# Mutating an antibody Fv against a Blautia transcriptional regulator

The target is a winged helix-turn-helix transcriptional regulator from Blautia.

Target sequence: MLNRKDFLFMKILYKEKCTSYFISMTMREVAAEVGTSKSTVYRSFLKLLEKGLIKKGCLSEKAETYYLTEKGIKTIENGGYEEC

Starting binder, with VH and VL each numbered sequentially: VH: EVQLQESGPSLVKPSQTLSLTCSVTGDSITSGDWNWIRKFPGNKLEYMGYILNDGDTGYNPSLESRISITRDTSKNQYYLQLNSVTTEDTATYFCAREVLSFGLDYWGQGTTLTVSS VL: QAVVTQESALTTSPGETVTLTCRSSTGAGTPIFKANWVQEKPDHLFTGLIGGTSNRVPGVPARFSGSLIGDKAALTITGAQTEDEAIYFCALEHGFFFVFGGGTKLTVL

Co-folded model of the target and the binder:
């Protein structure tokens, strides 16, 4: 089940237009934007990856990056509901 | 129907620790996000902090050195601890549920704390 | 530090439409950083009305609606009723936390 932390990270990806393999953010960048730890972002991103709401993008200086899938974009745009 | 109820002391002396309990019925505290909010005399609301469905906590920076939020999932309760209180902590304290689509939808009735010597 | 501003008081009459607004000093209340509206009635009775800027909490009368108008979140009561006399707070998202406005006292005469 998603929580407020999970959706904040998705909203950061959305705000930064991280919606494609080539336009994506590292966990460190997301953590810095929110003012939280990378480990907090990591635990959330595992859940978001499993649910198909984000995917891995291209590497940025050897760091993995992440972006919103179409499902993730729709979830943000419908106010937090997952599509069934 | 989801219900929240605060309980704890109504009077605390300066420098003591305030401890409050929120008892939740009609929902599991592992399925929502849970909050503490207080209302000062003069009708100003202050968001204090949260404990999320996975047990993660976070605190308003204005309180971060004094506040602790914990839970007991077997009792379906979560707790507020506020250390080193002063008369400026005199307020009505509320627990509230947050769900992502509907925000802070259910609130407790509030418990009024007076800090006085 | 973000400051959330609401009208301090508004007066309306039964059957009229009234709109309450909520603005952040930092411009919060965008399509992705959502606003929440709560109602306080006497004896500290708080109930949620609107989450996600526009999503009505189940059981809330249909006369309550939420929206964005420019850089403000708005709560509209279409056809106000005497029982709507209350204080209305908005809460804007700021990081993991909420920042509450000062509340709008709505009088229905």
């Amino acid at each position: 089940m998603l929580n407020r932390k999970d959706f904040l990270f998705m909203k950061i990806l959305y705000k930064e237009k991280c919606t494609s393999y080539f336009i994506s953010m590292t966990m460190r960048e997301v953590a810095a934007e929110v003012g939280t730890s990378k480990s907090t972002v990591y635990r959330s991103f595992l859940k978001l990856l499993e649910k198909g709401l984000i995917k891995k993008g291209c590497l940025s200086e050897k760091a993995e990056t992440y972006y919103l899938t179409e499902k993730g974009i729709k979830t943000i745009e419908n106010g937090g509901y997952e599509e069934c | 129907e989801v219900q929240l109820q605060e309980s704890g002391p109504s009077l605390v002396k300066p420098s003591q620790t305030l401890s409050l309990t929120c008892s939740v019925t009609g929902d599991s505290i592992t399925s929502g996000d849970w909050n503490w909010i207080r209302k000062f005399p003069g009708n100003k609301l202050e968001y204090m902090g949260y404990i999320l469905n996975d047990g993660d906590t976070g605190y308003n920076p204005s309180l971060e050195s004094r506040i602790s939020i914990t839970r007991d999932t077997s009792k379906n309760q979560y707790y507020l601890q506020l250390n080193s209180v002063t008369t400026e902590d005199t307020a009505t304290y509320f627990c509230a549920r947050e769900v992502l689509s509907f925000g802070l939808d259910y609130w407790g009735q509030g418990t009024t704390l007076t800090v006085s010597s | 530090q973000a400051v959330v501003t609401q009208e301090s008081a508004l007066t309306t009459s039964p059957g009229e439409t009234v709109t309450l607004t909520c603005r952040s000093s930092t411009g919060a209340g965008t399509p992705i950083f959502k606003a929440n509206w709560v109602q306080e009635k006497p004896d500290h009775l708080f109930t949620g009305l609107i989450g996600g800027t526009s999503n009505r909490v189940p059981g809330v009368p249909a006369r309550f609606s939420g929206s964005l108008i420019g850089d403000k979140a708005a709560l509209t009561i279409t056809g106000a009723q005497t029982e709507d006399e209350a204080i209305y707070f908005c809460a804007l998202e700021h990081g993991f936390f909420f920042v509450f406005g000062g509340g709008t006292k709505l009088t229905v005469l």

All structures and binding outcomes here are computed predictions, not measurements.

## Candidate 1

Q: VL Phe97 has no stable contact with the target. What does VL F97I do?

A: Predicted binding is about the same, so the starting design remains the running best. Isoleucine makes no lasting contact either, which probably explains the tolerance.

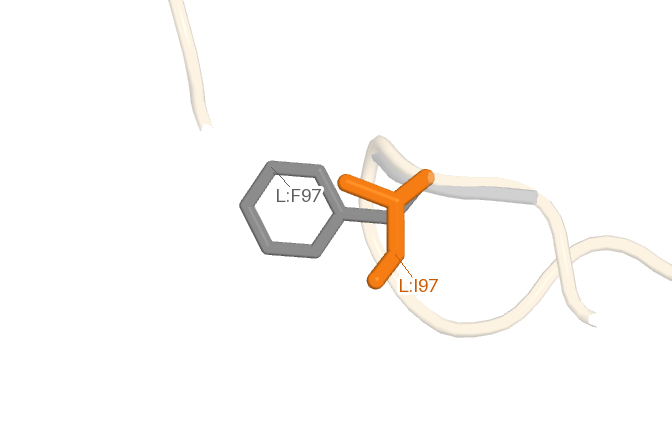
VL F97I, with the old side chain gray and the new one orange; target residues, blue in these close-ups, are here too distant to be drawn. Here and below, any dashes link polar atoms that lie close in one sampled model; only those that persist from model to model count as bonds in the text.

## Candidate 2

Q: VH Asn53 hydrogen-bonds to target Asn3, and VL Glu93 forms a salt bridge with target Lys11. How does VH N53D with VL E93A fare?

A: The pair underperforms in silico and is dropped. No reliable binding pose emerges. Alanine cannot keep the salt bridge and aspartate lacks asparagine's donor group, so either mutation could be responsible.

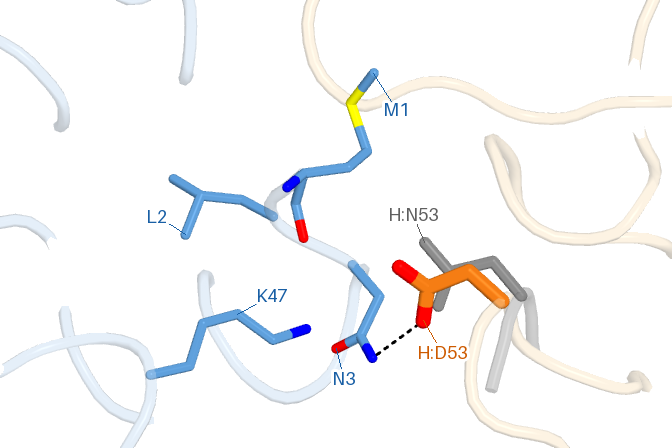
VH N53D with target Met1, Leu2, Asn3 and Lys47.

## Candidate 3

Q: VL Gly95, in CDR-L3, only grazes target Leu8. What follows from VL G95D?

A: The predicted effect is neutral, and the running best stands. Aspartate also just brushes target Leu8, suggesting a peripheral position with room for a side chain.

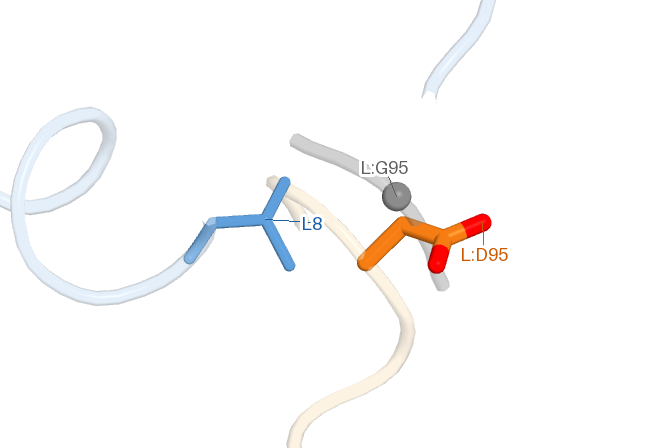
VL G95D beside target Leu8.

## Candidate 4

Q: VH Asp54 skims target Asn3. VL Phe96 lies against target Lys5, Leu8, Phe9 and Val34, and its backbone hydrogen-bonds to Arg4. What happens with VH D54L plus VL F96W?

A: Together they are predicted to impair binding severely and are discarded. The complex cannot be modelled with confidence. Tryptophan may be too bulky for this largely hydrophobic patch, but its effect cannot be separated from the leucine's.

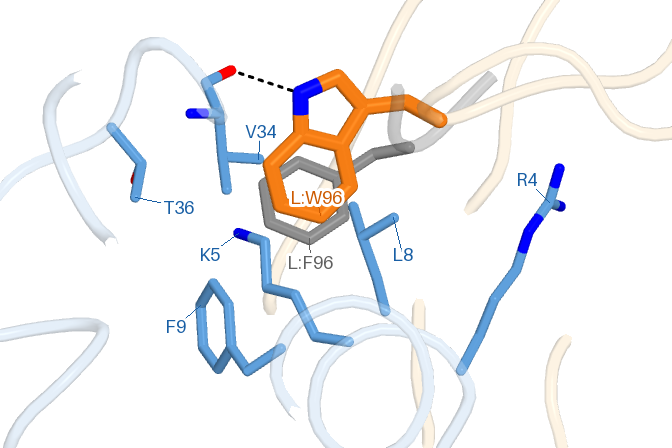
VL F96W among target Arg4, Lys5, Leu8, Phe9, Val34 and Thr36.

## Candidate 5

Q: VH Tyr50, in CDR-H2, rests against target Arg4. How does VH Y50D compare?

A: It is expected to hurt, so tyrosine stays. There is no dependable pose to inspect. Although aspartate could attract arginine, the broad aromatic face it replaces may matter more here.

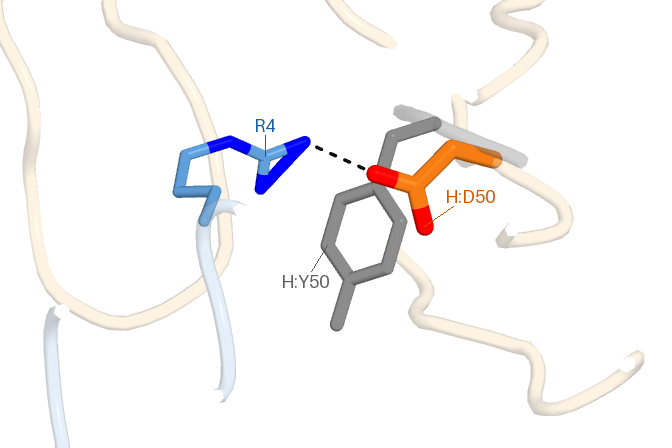
VH Y50D beside target Arg4.

## Candidate 6

Q: VH Ser101, in CDR-H3, touches target Tyr81. What is the effect of VH S101R?

A: The candidate roughly ties in silico and is not adopted. Arginine still meets target Tyr81, and its extra length and charge apparently add little.

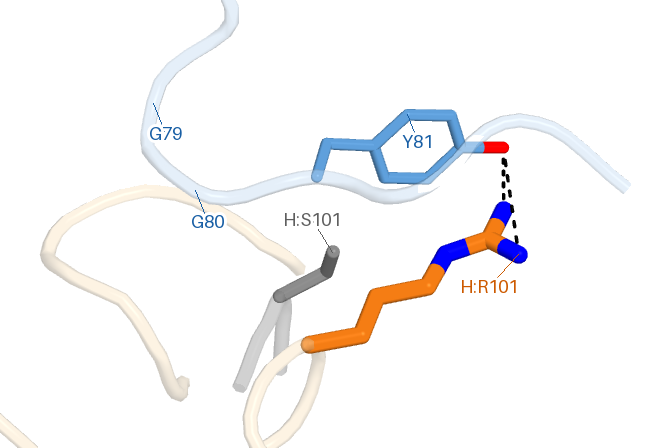
VH S101R near target Gly79, Gly80 and Tyr81.

## Candidate 7

Q: VH Leu100, in CDR-H3, contacts target Leu2, Asn3, Arg4 and Phe7. What does VH L100Y do?

A: It is predicted to improve binding and becomes the running best. Tyrosine keeps target Phe7 and exchanges the other partners for Lys11 and Gly79. Elsewhere, VH Tyr50 gains a hydrogen bond to target Lys5 and VH Asn53 gains one to the target Leu2 backbone, while CDR-L1 loses some packing. The larger aromatic side chain plausibly bridges the target's first helix and its C-terminal loop.

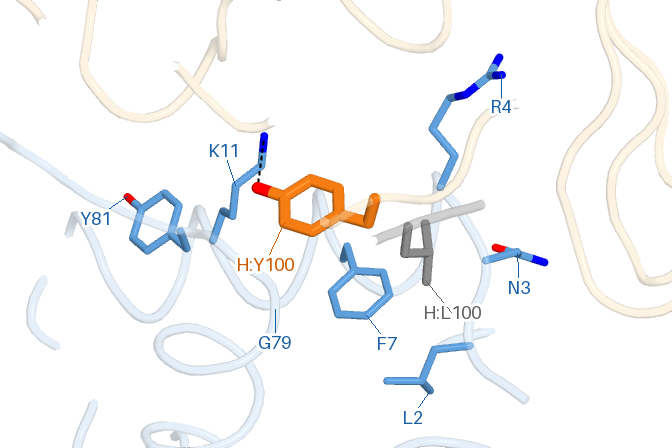
VH L100Y with target Leu2, Asn3, Arg4, Phe7, Lys11, Gly79 and Tyr81.

## Candidate 8

Q: VH Leu52 now lies along target Asn3, Arg4 and Lys5, and VL Phe33 touches target Leu8. How does VH L52N with VL F33Y fare?

A: The predicted effect is strongly negative, and neither is kept. VL Tyr33 still touches target Leu8, but VH Asn52 retains only Asn3. VH Asn35 loses its hydrogen bond to target Arg4, and VH Asp56 its salt bridge to target Lys5. Removing leucine's nonpolar surface may loosen this region, though the tyrosine could share the blame.

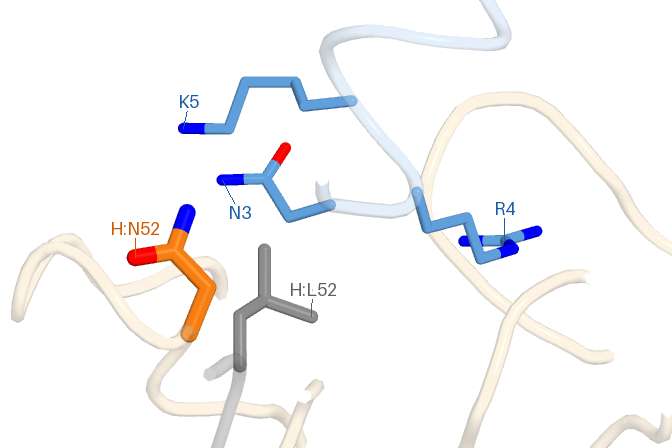
VH L52N beside target Asn3, Arg4 and Lys5.

## Candidate 9

Q: VL Lys34, in CDR-L1, contacts target Tyr81, while VL Phe97 has no consistent partner. What happens with VL K34L plus VL F97I?

A: This candidate outperforms the running best in silico, and both mutations are carried forward. The pose shifts: VL Leu34 settles against target Phe7, Leu8 and Lys11, while VL Ile97 merely brushes Arg4. VH Asn53 gains a hydrogen bond to the target Met1 backbone, and VH Tyr100 trades target Lys11 for Leu2.

VL F97I alone was neutral in the starting design, so VL K34L is the likelier cause. Leucine probably suits this hydrophobic helix face, and it avoids placing a positive charge beside target Lys11.

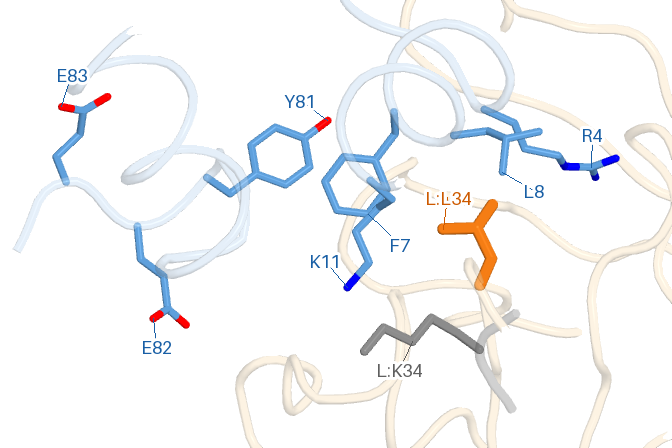
VL K34L with target Arg4, Phe7, Leu8, Lys11 and Tyr81.

## Candidate 10

Q: VH Asn53, in CDR-H2, now hydrogen-bonds to target Asn3 and the backbone of Met1 and Leu2. What does VH N53D do alone?

A: It is expected to hurt badly, so asparagine stays. Aspartate keeps the bond to target Asn3 but loses those to the backbone. The pose moves, and VH Tyr100 parts from target Leu2 and Asn3. A likely reason is that an amide can donate hydrogen bonds to backbone carbonyls, whereas a carboxylate cannot.

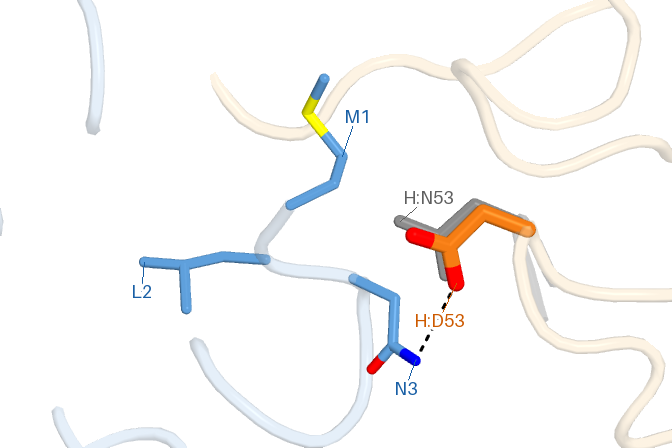
VH N53D with target Met1, Leu2 and Asn3.

## Candidate 11

Q: In CDR-H3, VH Val99 has no persistent target contact, and VH Phe102 leans on target Gly79 and Tyr81. What follows from VH V99M with VH F102I?

A: The pair is predicted to impair binding and is set aside. VH Met99 finds no regular partner, and VH Ile102 only grazes target Gly79. Lost ring packing against target Tyr81 is a plausible cause, although methionine might also disturb the loop.

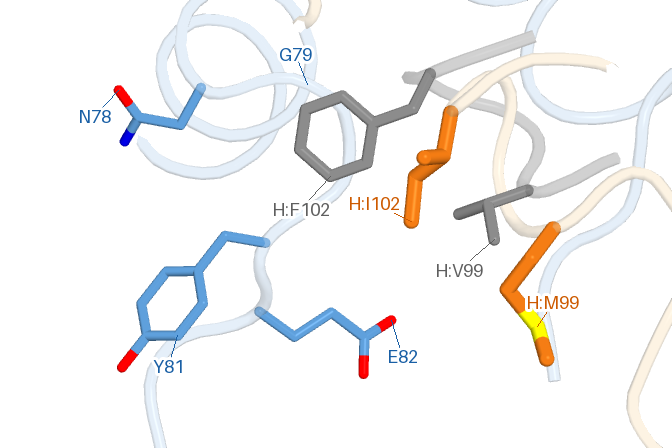
VH F102I and VH V99M with target Asn78, Gly79, Tyr81 and Glu82.

## Candidate 12

Q: VL Phe33, in CDR-L1, now covers target Leu8, Lys11, Ile12 and Lys15. How does VL F33H compare?

A: It underperforms in silico, and phenylalanine is retained. Histidine keeps target Leu8 and Ile12 and reaches Glu33, but leaves Lys11 and Lys15. The smaller, more polar ring probably covers this stripe of aliphatic side chains and lysine stems less well.

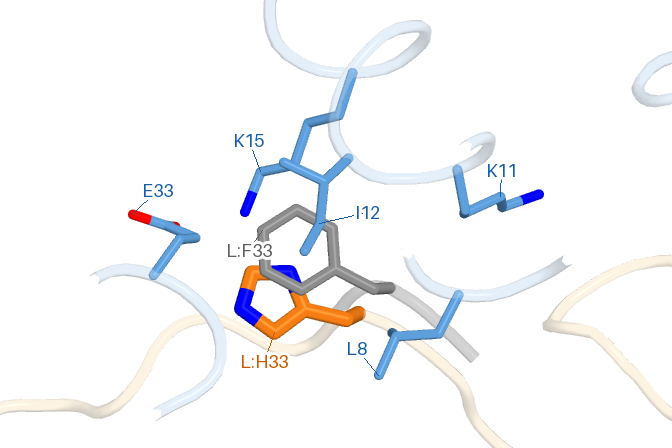
VL F33H with target Leu8, Lys11, Ile12, Lys15 and Glu33.

## Candidate 13

Q: VH Asp33, in CDR-H1, sits against target Asn3 and hydrogen-bonds to the backbone of Arg4. What is the effect of VH D33G?

A: The predicted effect is large and negative, leaving the running best unchanged. Glycine holds no contact, and the pose shifts. A new salt bridge from VL Glu93 to target Arg4 does not compensate, suggesting that the aspartate helps position the target's N-terminal segment.

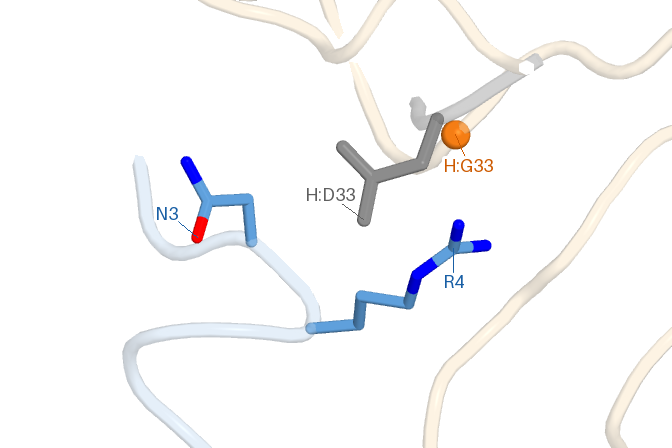
VH D33G beside target Asn3 and Arg4.

## Candidate 14

Q: VH Ser31 scarcely reaches target Met1, and VH Leu52 contacts target Asn3 and Lys5. How does VH S31W with VH L52D fare?

A: It underperforms by a wide margin in silico and is rejected. Yet VH Trp31 rests on target Met1, and VH Asp52 forms a hydrogen bond to target Asn3 and a salt bridge to Lys5. The contacts do not readily explain the result, though some are lost elsewhere, including the bond from VH Asn53 to the target Leu2 backbone.

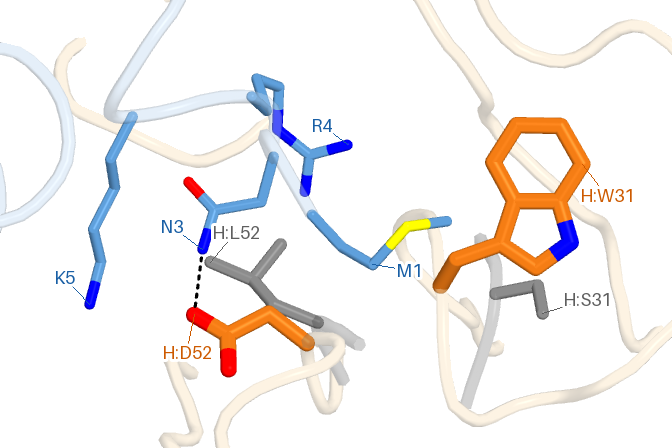
VH L52D and VH S31W with target Met1, Asn3, Arg4 and Lys5.

## Candidate 15

Q: VH Ser101 now touches target Phe7 and Gly79 and hydrogen-bonds to the latter's backbone. VL Phe33 spans target Leu8, Lys11, Ile12 and Lys15. What happens with VH S101V plus VL F33W?

A: The combination is expected to hurt greatly and goes no further. Valine meets target Gly79 and Tyr81 without the hydrogen bond, and tryptophan gives up target Leu8. The missing hydroxyl, the bulkier ring or both could account for the result.

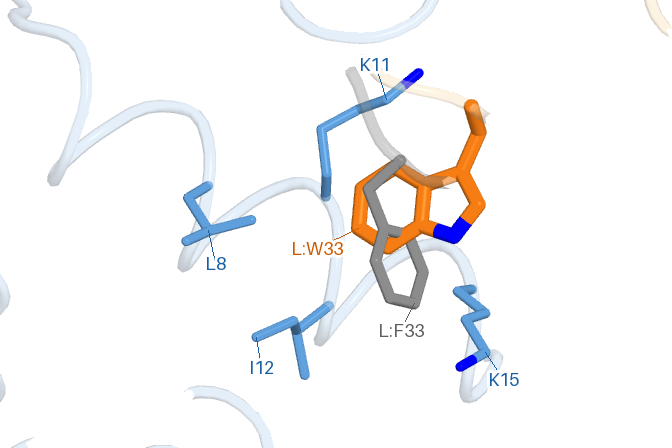
VL F33W with target Leu8, Lys11, Ile12 and Lys15, the old binder overlaid on the new pose.

## Candidate 16

Q: VH Asn53 bonds to target Met1, Leu2 and Asn3. VL Asn55, in CDR-L2, lightly brushes target Phe7, Ile76, Glu77 and Gly79. What do VH N53S and VL N55Q do together?

A: They are predicted to impair binding sharply, so neither is adopted. VL Gln55 lies against target Gly79, but VH Ser53 only skims Asn3. Serine is probably too short to maintain asparagine's hydrogen bonds, which fits candidate 10, although the glutamine may also contribute.

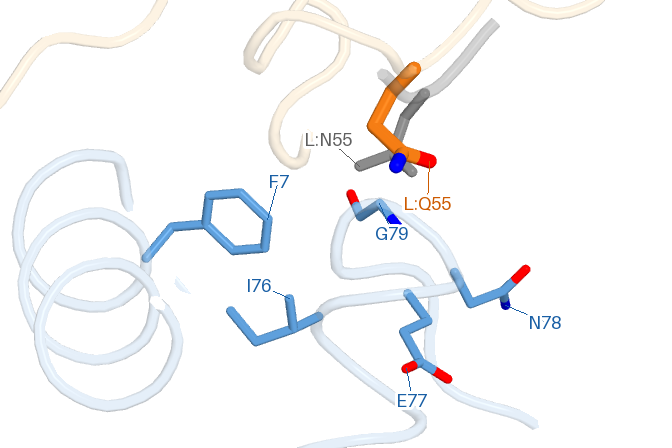
VL N55Q with target Phe7, Ile76, Glu77, Asn78 and Gly79.

## Candidate 17

Q: VH Asn53 holds target Met1, Leu2 and Asn3. VL Phe96 nestles among target Lys5, Leu8, Phe9, Val34, Thr36 and Thr40, with its backbone bonded to Arg4. What follows from VH N53D with VL F96R?

A: A strongly negative effect is predicted, and the running best stands. In a shifted pose, VH Asp53 engages only target Asn3, while VL Arg96 keeps the backbone bond but loses all the ring's packing. A charged side chain seems ill suited to that patch, but VH N53D alone was already very damaging, so arginine's share is unknown.

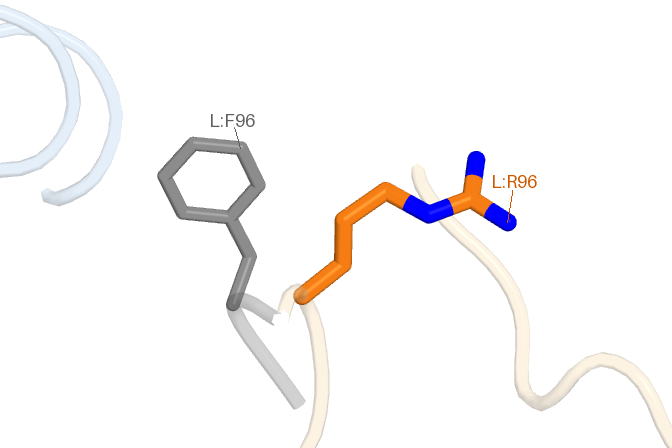
VL F96R, with the old binder overlaid on the new pose and no target residue near enough to be drawn.

## Candidate 18

Q: VH Phe102 contacts target Gly79 and Tyr81. How does VH F102H compare?

A: Little change in binding is predicted, and phenylalanine stays. Histidine keeps target Tyr81, which VL Pro58 now also touches. Alongside candidate 11, this suggests that a flat ring may be enough here.

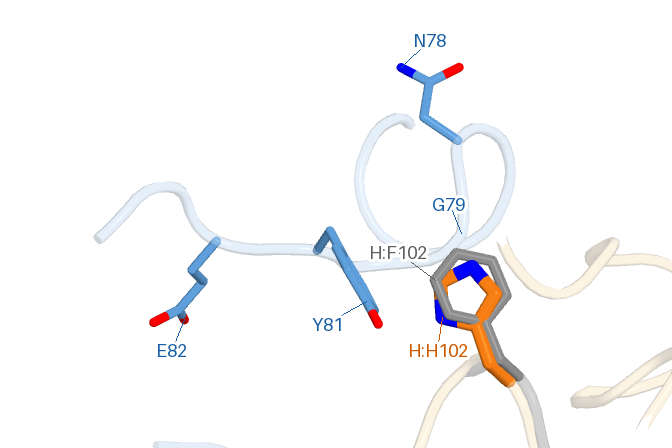
VH F102H with target Asn78, Gly79, Tyr81 and Glu82.

## The final design

Candidate 9 is the best overall, carrying VH L100Y, VL K34L and VL F97I. It far outperforms the starting design in silico, and its interface is modelled with confidence.

Final sequence: VH: EVQLQESGPSLVKPSQTLSLTCSVTGDSITSGDWNWIRKFPGNKLEYMGYILNDGDTGYNPSLESRISITRDTSKNQYYLQLNSVTTEDTATYFCAREVYSFGLDYWGQGTTLTVSS VL: QAVVTQESALTTSPGETVTLTCRSSTGAGTPIFLANWVQEKPDHLFTGLIGGTSNRVPGVPARFSGSLIGDKAALTITGAQTEDEAIYFCALEHGFIFVFGGGTKLTVL

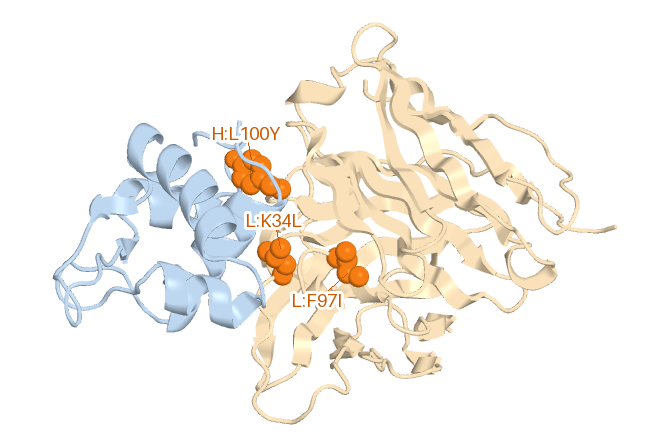
The whole final complex, with the target pale blue, the binder pale orange and the side chains that differ from the start as orange spheres.

## What this target wants from a binder

The predictions favor a precise polar grip on the target's N-terminus. Target Arg4 takes a salt bridge from VH Glu98, hydrogen bonds from VH Asn35 and VH Tyr47, and aromatic packing from VH Tyr50 and VL Phe98. VH Asp33 and the amide of VH Asn53 secure the target backbone, while nonpolar VH Leu52 and acidic VH Asp56 meet target Lys5.

Along the target's first helix, they favor hydrophobic side chains: VL Phe33, VL Leu34 and VL Phe96, gathered around target Leu8. Toward target Phe7 and the loop from Gly79 to Tyr81, the preferred arrangement has aromatic VH Tyr100, hydrogen-bonding VH Ser101 and a ring at VH position 102.

The predictions argue most directly against aspartate at VH positions 50 and 53, glycine at VH position 33 and histidine at VL position 33. Polar residues at VH position 52 and replacements for VL Phe96 also look risky, though they appear only in paired mutations. Overall, they favor preserving backbone hydrogen bonds and close packing over trading them for a new salt bridge.